User: This site poses a mixed problem. Target helices offer greasy leucine and isoleucine side chains, but lysines and glutamates sit among them. Beside them runs a strand whose backbone has polar groups that want partners. What is the target, and what does the binder bring to it?

Reply: The target is 50S ribosomal protein L30 from Candidatus Woesearchaeota, a protein of the large ribosomal subunit. The binder is a small helical protein of 86 residues. All the structures and binding verdicts here are computed predictions; none has been measured at the bench.

Target sequence: MTNEDVIADIRKGLKTDKMLIGRRRCIKQLKLGKLSKLFLAANCPADALEDIKHYSSMDSVEVVQLDIKNDELGMLCKRQHNISMLGIQK

Starting binder, the first reference: SREERRELMKGLKEQGKMIEIVKNNILKNFKKNPEAARKQFRTFEVAAEKRIRELKEAGKDDPEARRIAEELERMLREFKEKILGN

Backbone model:
């Protein structure tokens, strides 16, 4: 599986109503146990990682590290700002 | 320069933490759904291999970056055997 396959899956997910964009919404739903998948930009801020470590260990969520940085992820999501993570709701 | 090296080392430490989190997540999921975990590992492998290439390039002029690249290579090889080896 190539990184292009993961990016294509993200593009498909962005067309659904299950994709969450951005750190605040993703972390909120992660804490509630409502994420099936969490994508992290290559430079996701370190201060978010402790919450991710803690809550992802308690849940069935799949955590995926991307090889693109938050500026490229922002462009992929067609946003005017950097995006450090994406989430797929259960 | 010292500032460039310091920023490089800071970034490496942050990426190391993320790699550890994702590795442990794959191991946790492997117990429940090995097929899905193997698929997740392939994505992790691509990201780790890209990082190894970047570190080896930096390691031409930085012995610490070279050491980290070799360490990551060893971890990836061992982890791959654990997830994919039968």
């Amino acid at each position: 599986m190539t990184n292009e396959d993961v990016i294509a899956d993200i593009r498909k997910g962005l067309k659904t109503d299950k994709m969450l964009i951005g750190r605040r919404r993703c972390i909120k739903q992660l804490k509630l146990g409502k994420l099936s998948k969490l994508f992290l930009a290559a430079n996701c801020p370190a201060d978010a990682l402790e919450d991710i470590k803690h809550y992802s260990s308690m849940d069935s969520v799949e955590v995926v590290q991307l090889d693109i940085k938050n500026d490229e992820l922002g462009m992929l999501c067609k946003r005017q700002h950097n995006i450090s993570m994406l989430g797929i709701q259960k | 320069s010292r500032e460039e090296r310091r920023e490089l080392m800071k970034g490496l430490k942050e990426q190391g933490k993320m790699i550890e989190i994702v590795k442990n997540n794959i191991l946790k999921n492997f117990k429940k759904n090995p097929e899905a975990a193997r698929k997740q590992f392939r994505t992790f492998e691509v990201a780790a291999e890209k990082r190894i290439r970047e570190l080896k390039e930096a390691g031409k002029d930085d012995p610490e970056a070279r050491r980290i690249a070799e360490e990551l290579e060893r971890m990836l090889r061992e982890f791959k055997e654990k997830i994919l080896g039968n």

In the starting model, binder helix 1 lies along the target's A46, L49 and K53, with N25 reaching the strand backbone at V61 and V63. Binder helix 2 covers the target's V6, E62 and D67.

User: Start with N24D on helix 1. What does N24 touch, and what does the added negative charge do?

Reply: N24 has no steady target contact. The mutant is predicted to bind about as well as the reference, which stays in place. D24 finds no partner either, so the charge probably has little to act on.

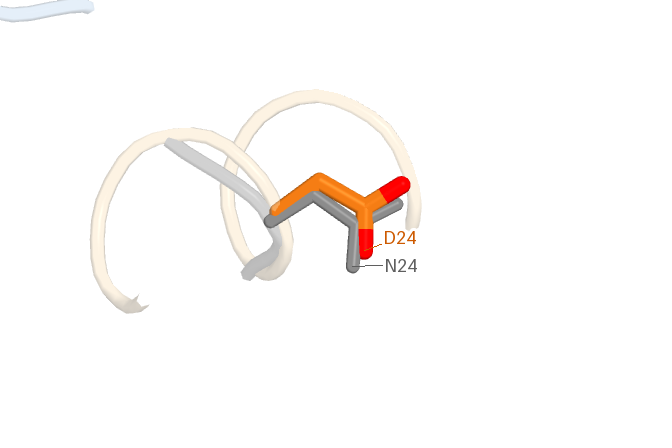
The N24D swap, with the old side chain in gray and the new one in orange; no target residue is close enough to be drawn. In every panel, a dashed line is a polar contact in that particular model; the text counts only contacts that most of the models share.

User: Next, Q15H+N25H. Q15 only grazes the target's A42, but N25 hydrogen-bonds to the backbone of V61 and V63 and rests against V63. Can histidine stand in?

Reply: By the model, this mutant is far less likely to bind, and the reference is kept. Neither histidine is placed with confidence, so there are no new contacts to read. Losing the N25 amide is a plausible cause, but the two swaps come together and neither can be blamed alone.

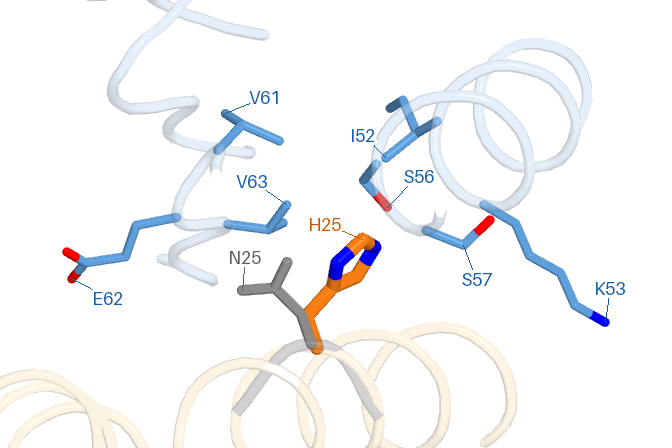
The N25H swap laid onto the earlier design's pose, near target residues I52, K53, S56, S57, V61, E62 and V63.

User: What about I21V? In the reference, I21 packs against the target's L49 and K53, and valine is a little smaller.

Reply: No real change is predicted, so I21 stays in the reference. V21 keeps K53 but no longer reaches L49, while binder K28 gains a hydrogen bond to the backbone of the target's S56. That gain may offset the smaller side chain.

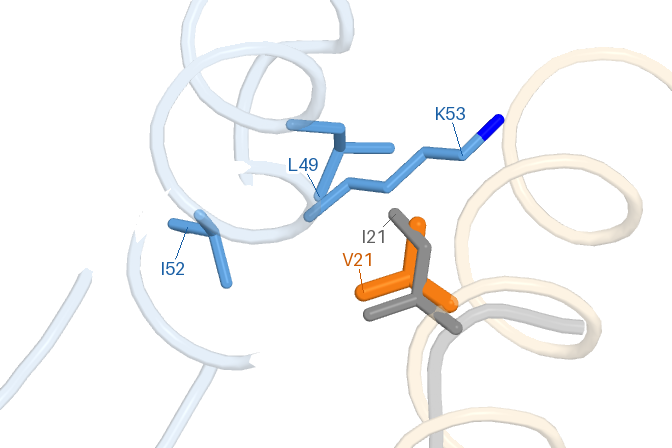
The I21V swap beside target residues L49, I52 and K53.

User: Now one swap on each helix, K17Q+K50Y. K17 lies on the target's L49 and pairs with the opposite charge of E50. K50 hydrogen-bonds to the backbone of D67 and packs on it.

Reply: The pair is a poorer predicted binder, and the reference is unchanged. Q17 has only slight contact with A46, L49 and E50, and Y50 only brushes D67. Glutamine has no charge to offer E50, which may be part of the loss, though the K50Y swap could contribute just as well.

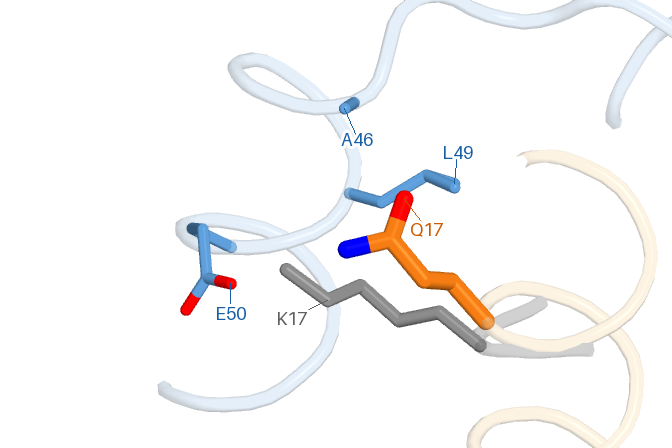
The K17Q swap beside target residues A46, L49 and E50.

User: T43Y is a single swap on helix 2. T43 touches the target's V6. Does a large aromatic ring help there?

Reply: It is expected neither to help nor to hurt noticeably, so T43 remains. Y43 still touches V6 and adds V64. The extra contact seems to bring no clear predicted benefit, and the contacts don't say why.

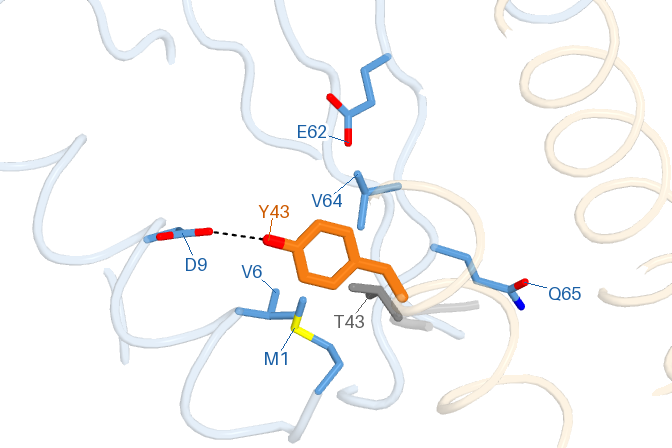
The T43Y swap among target residues M1, V6, D9, E62, V64 and Q65.

User: I21V returns, this time as I21V+N25Q. I21 packs on the target's L49 and K53; N25 bonds to the backbone of V61 and V63. Glutamine keeps the amide but is longer. Is that close enough?

Reply: A large loss is predicted, and the reference holds. Neither new side chain has a trustworthy position. Since I21V alone is roughly neutral, suspicion falls on N25Q, or on the two together. The extra length may carry the amide away from where asparagine holds it.

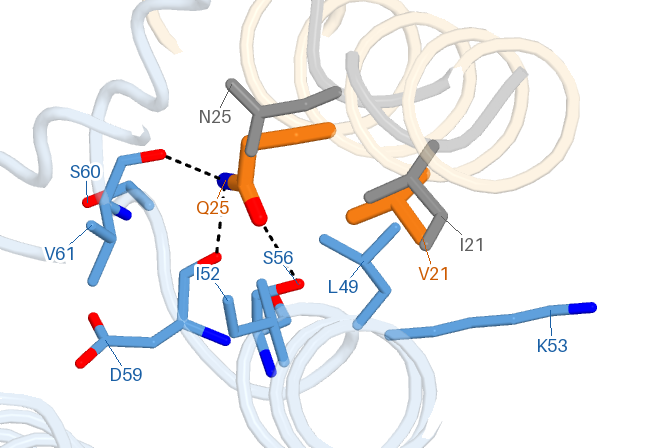
The I21V+N25Q swaps near target residues L49, I52, K53, S56, D59, S60 and V61.

User: Consider Q15L+Q40R. Q15 grazes the target's A42. On helix 2, Q40 packs on E62 and hydrogen-bonds to the backbone of V63. Arginine could, in principle, like E62's negative charge.

Reply: Even so, the mutant is much less likely to bind, by the model, and it is not carried forward. The prediction gives no dependable placement for L15 or R40, so any attraction to E62 stays hypothetical. Which swap does the damage can't be told.

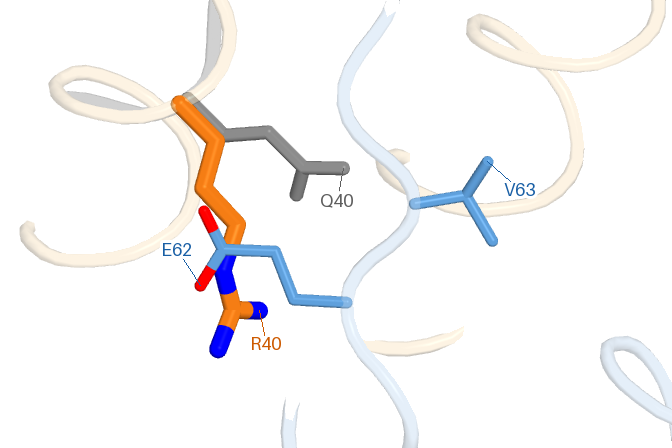
The Q40R swap laid onto the earlier design's pose, beside target residues E62 and V63.

User: F44N+A47P changes two helix 2 residues near the strand. F44 barely reaches the target's Q65, and A47 has only slight contact with Q65 and D67.

Reply: This is a far better predicted binder, and it becomes the new reference. N44 hydrogen-bonds to the backbone of V63 and Q65, while P47 packs on Q65, L66 and D67. Binder Q15 also gains a hydrogen bond to Q65. A polar amide probably suits the strand's backbone better than phenylalanine does, but the pair doesn't show how much each swap contributes.

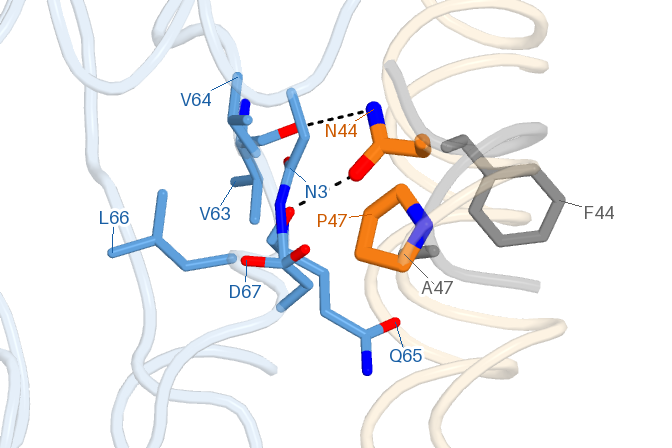
The F44N+A47P swaps beside target residues N3, V63, V64, Q65, L66 and D67.

User: From that new reference, try I21Q+N44L. I21 now packs on the target's L49, I52 and K53, and N44 holds the backbone of V63 and Q65. The mutant puts a polar residue at the first position and a greasy one at the second.

Reply: The predicted loss is large, so I21 and N44 both stay. No reliable pose emerges for either newcomer. Glutamine is less suited to a greasy patch, and leucine's side chain can't hydrogen-bond to the strand. Either mismatch could explain the fall.

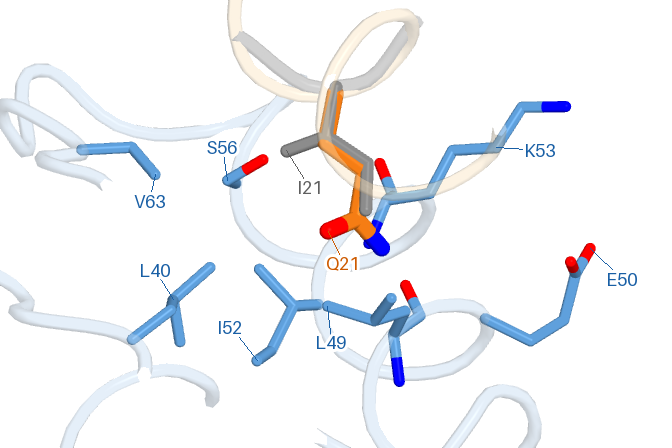
The I21Q swap laid onto the earlier design's pose, near target residues L40, L49, E50, I52, K53, S56 and V63.

User: E14Y stands alone. E14 packs on the target's P45 and A46. Would tyrosine's larger surface be an advantage?

Reply: It is expected to hurt badly, and the reference keeps E14. Yet Y14 touches more of the target: N43, C44, A46 and L49, plus a hydrogen bond to the backbone of C44. Meanwhile, binder K17 loses A46 and E20 loses K53. The bulky ring may disturb its neighbours, but the contacts alone don't account for so large a drop.

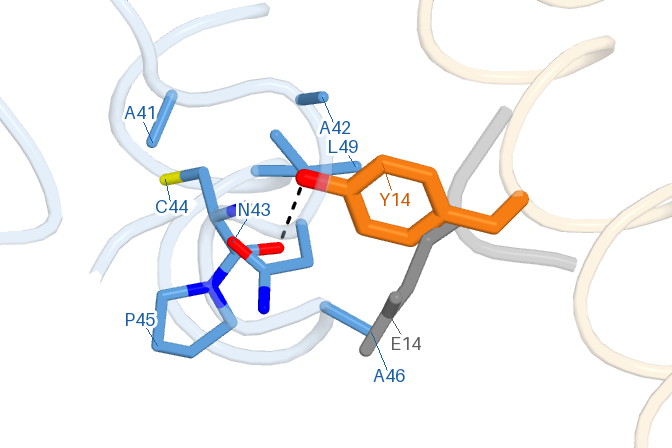
The E14Y swap among target residues A41, A42, N43, C44, P45, A46 and L49.

User: M18D goes to the middle of helix 1, where M18 packs on the target's L40, L49 and Q65.

Reply: By the model, binding becomes far less likely, and M18 stays. D18 has no confident placement. A negative charge facing two leucines is a likely reason, since it gives up greasy contact with nothing evident in return.

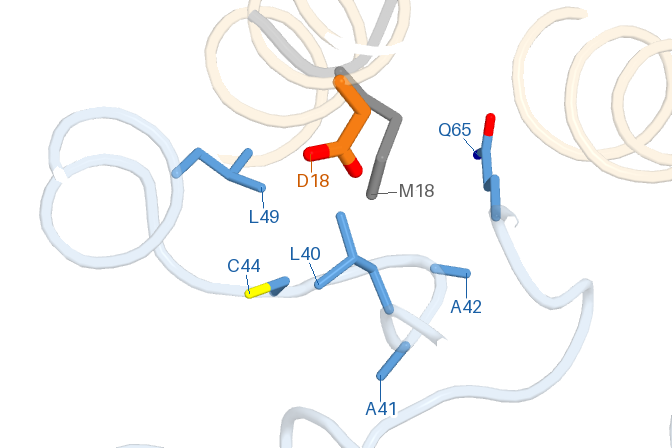
The M18D swap laid onto the earlier design's pose, near target residues L40, A41, A42, C44, L49 and Q65.

User: I21L+N44E is gentler at the first position. I21 packs on the target's L49, I52 and K53; N44 hydrogen-bonds to the backbone of V63 and Q65.

Reply: The two designs come out about level, so the reference is not replaced. L21 packs on I52, K53 and V63, and E44 keeps the bond to the Q65 backbone while touching V64. The new residues seem to preserve enough of the greasy and polar contacts, even though binder E20 loses its pairing with K53.

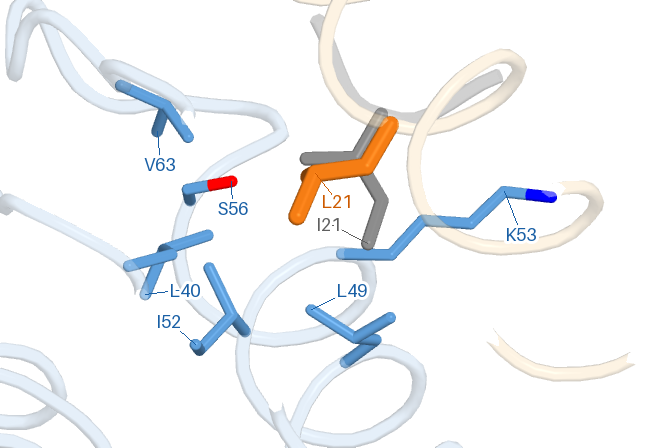
The I21L swap near target residues L40, L49, I52, K53, S56 and V63.

User: Q15F+T43W adds two aromatics. Q15 now hydrogen-bonds to the target's Q65, while T43 lightly touches M1, V6 and V64.

Reply: This is a much poorer predicted binder, and both original residues remain. W43 packs on M1 and V6, but F15 only grazes Q65. Phenylalanine's side chain can't replace glutamine's hydrogen bond, which may matter, though the tryptophan isn't cleared of blame.

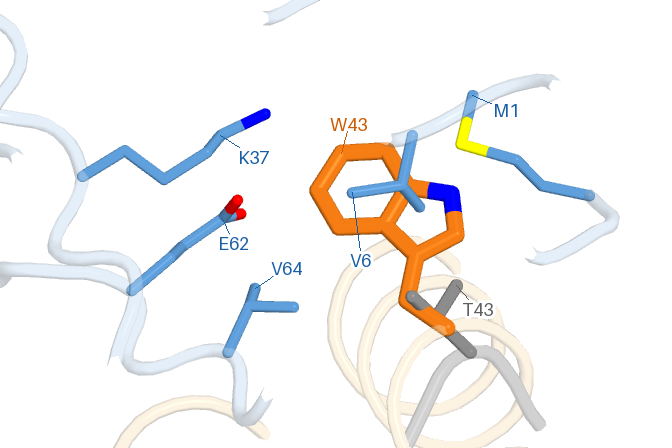
The T43W swap among target residues M1, V6, K37, E62 and V64.

User: Q40I removes a polar side chain. Q40 packs on the target's E62 and hydrogen-bonds to the backbone of V63. Is that bond essential?

Reply: Apparently not: the prediction barely moves, and Q40 stays in the reference. I40 still packs on E62 but has no side-chain hydrogen bond to give. New contacts from K13 to A46 and from E14 to N43 and C44 may compensate.

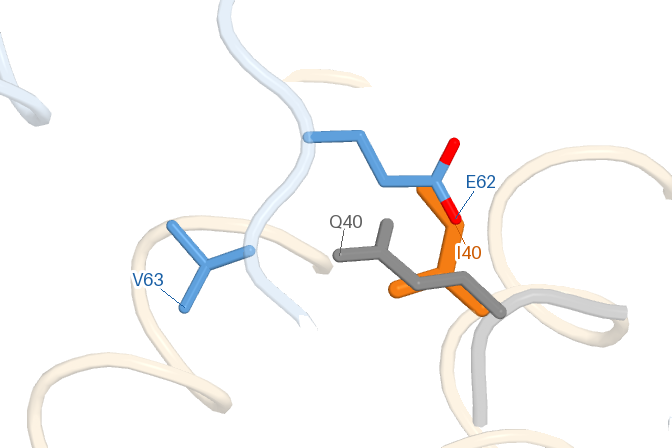
The Q40I swap beside target residues E62 and V63.

User: E20A tests a charge pair directly. E20 packs on the target's K53 and forms a salt bridge with it.

Reply: Again, predicted binding is about the same, and E20 is retained. A20 has no steady target contact. This salt bridge probably adds little in the model.

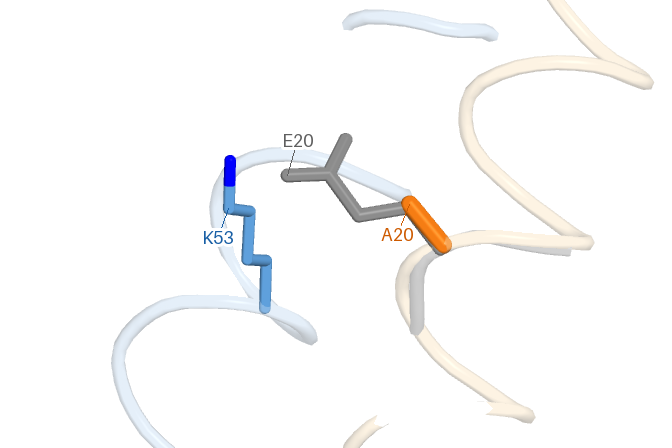
The E20A swap beside target residue K53.

User: E14F+Q15L makes two neighbours greasy. E14 packs on the target's P45 and A46, and Q15 hydrogen-bonds to Q65.

Reply: A severe loss is predicted, so neither swap is adopted. F14 packs on C44, A46 and L49, but L15 touches nothing steadily and binder K17 loses its salt bridge with E50. The lost polar contacts may outweigh the added greasy ones; the separate effects remain unknown.

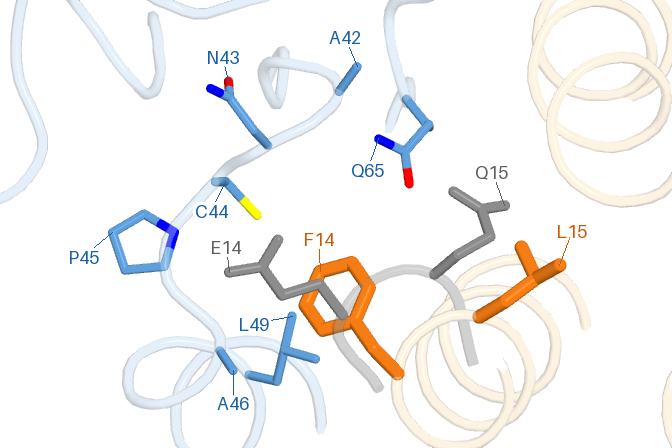
The E14F+Q15L swaps near target residues A42, N43, C44, P45, A46, L49 and Q65.

User: Last, K17L. K17 packs on the target's A46 and L49 and makes a salt bridge with E50. Leucine gives up the charge.

Reply: The mutant is more likely to bind, by the model, a plain gain that makes it the new reference. L17 packs on A46, L49 and E50. Greasy contact with A46 and L49 probably repays the lost salt bridge.

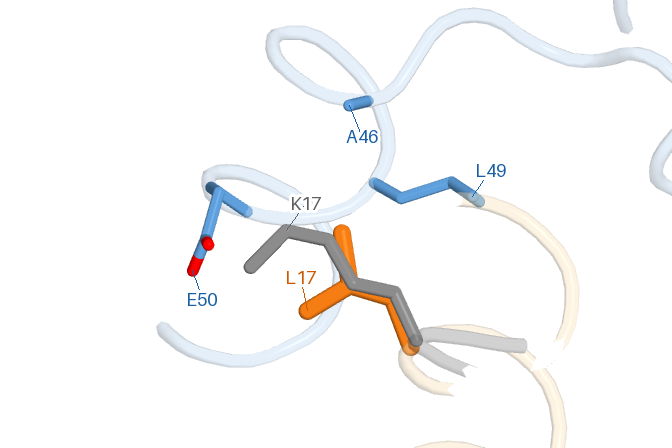
The K17L swap beside target residues A46, L49 and E50.

User: So which design finishes best, and what does it carry?

Reply: The K17L mutant is the best overall, combining F44N, A47P and K17L. It is predicted to bind far better than the starting design.

Final binder: SREERRELMKGLKEQGLMIEIVKNNILKNFKKNPEAARKQFRTNEVPAEKRIRELKEAGKDDPEARRIAEELERMLREFKEKILGN

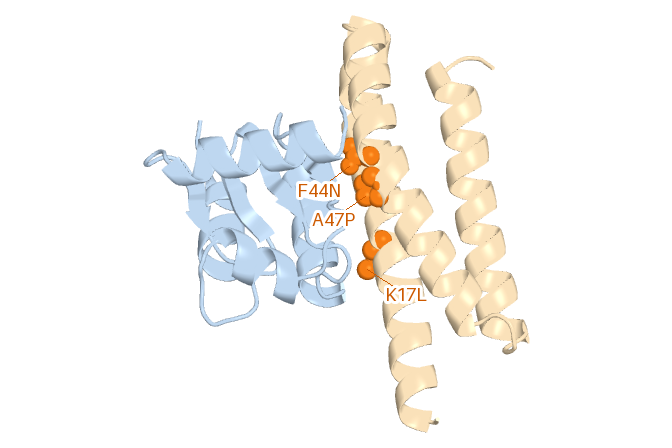
The whole final complex, with the target in pale blue, the binder in pale orange and the side chains that differ from the start as orange spheres.

User: What does this target want from a binder?

Reply: The predictions favor a greasy stripe on helix 1 against the target's A46, L49 and I52. Leucine suits position 17, methionine suits 18 far better than aspartate, and 21 tolerates isoleucine, valine or, alongside N44E, leucine.

Next to that stripe, the strand favors polar side chains that reach its backbone. Asparagine at 25 is the safest choice, since both mutants that replace it fall sharply, though each carries a second swap. At 44, asparagine or glutamate can bond to the strand; leucine there appears only in a failing pair. P47 packs on Q65, L66 and D67, but its share of the gain is untested.

Keep E14, because tyrosine alone is predicted to hurt badly despite added contacts. Keep Q15 too, with less certainty: every mutant that changes it does much worse, but always with a partner swap. Positions 20, 24 and 40 look more forgiving, at least to alanine, aspartate and isoleucine respectively. At 43, tyrosine is neutral in the starting design.

The main things to avoid are a charge against the leucines and bulk added merely to gain contacts. One loose end is binder R51, which sits near the target's K69 with the same charge; no mutant tests it.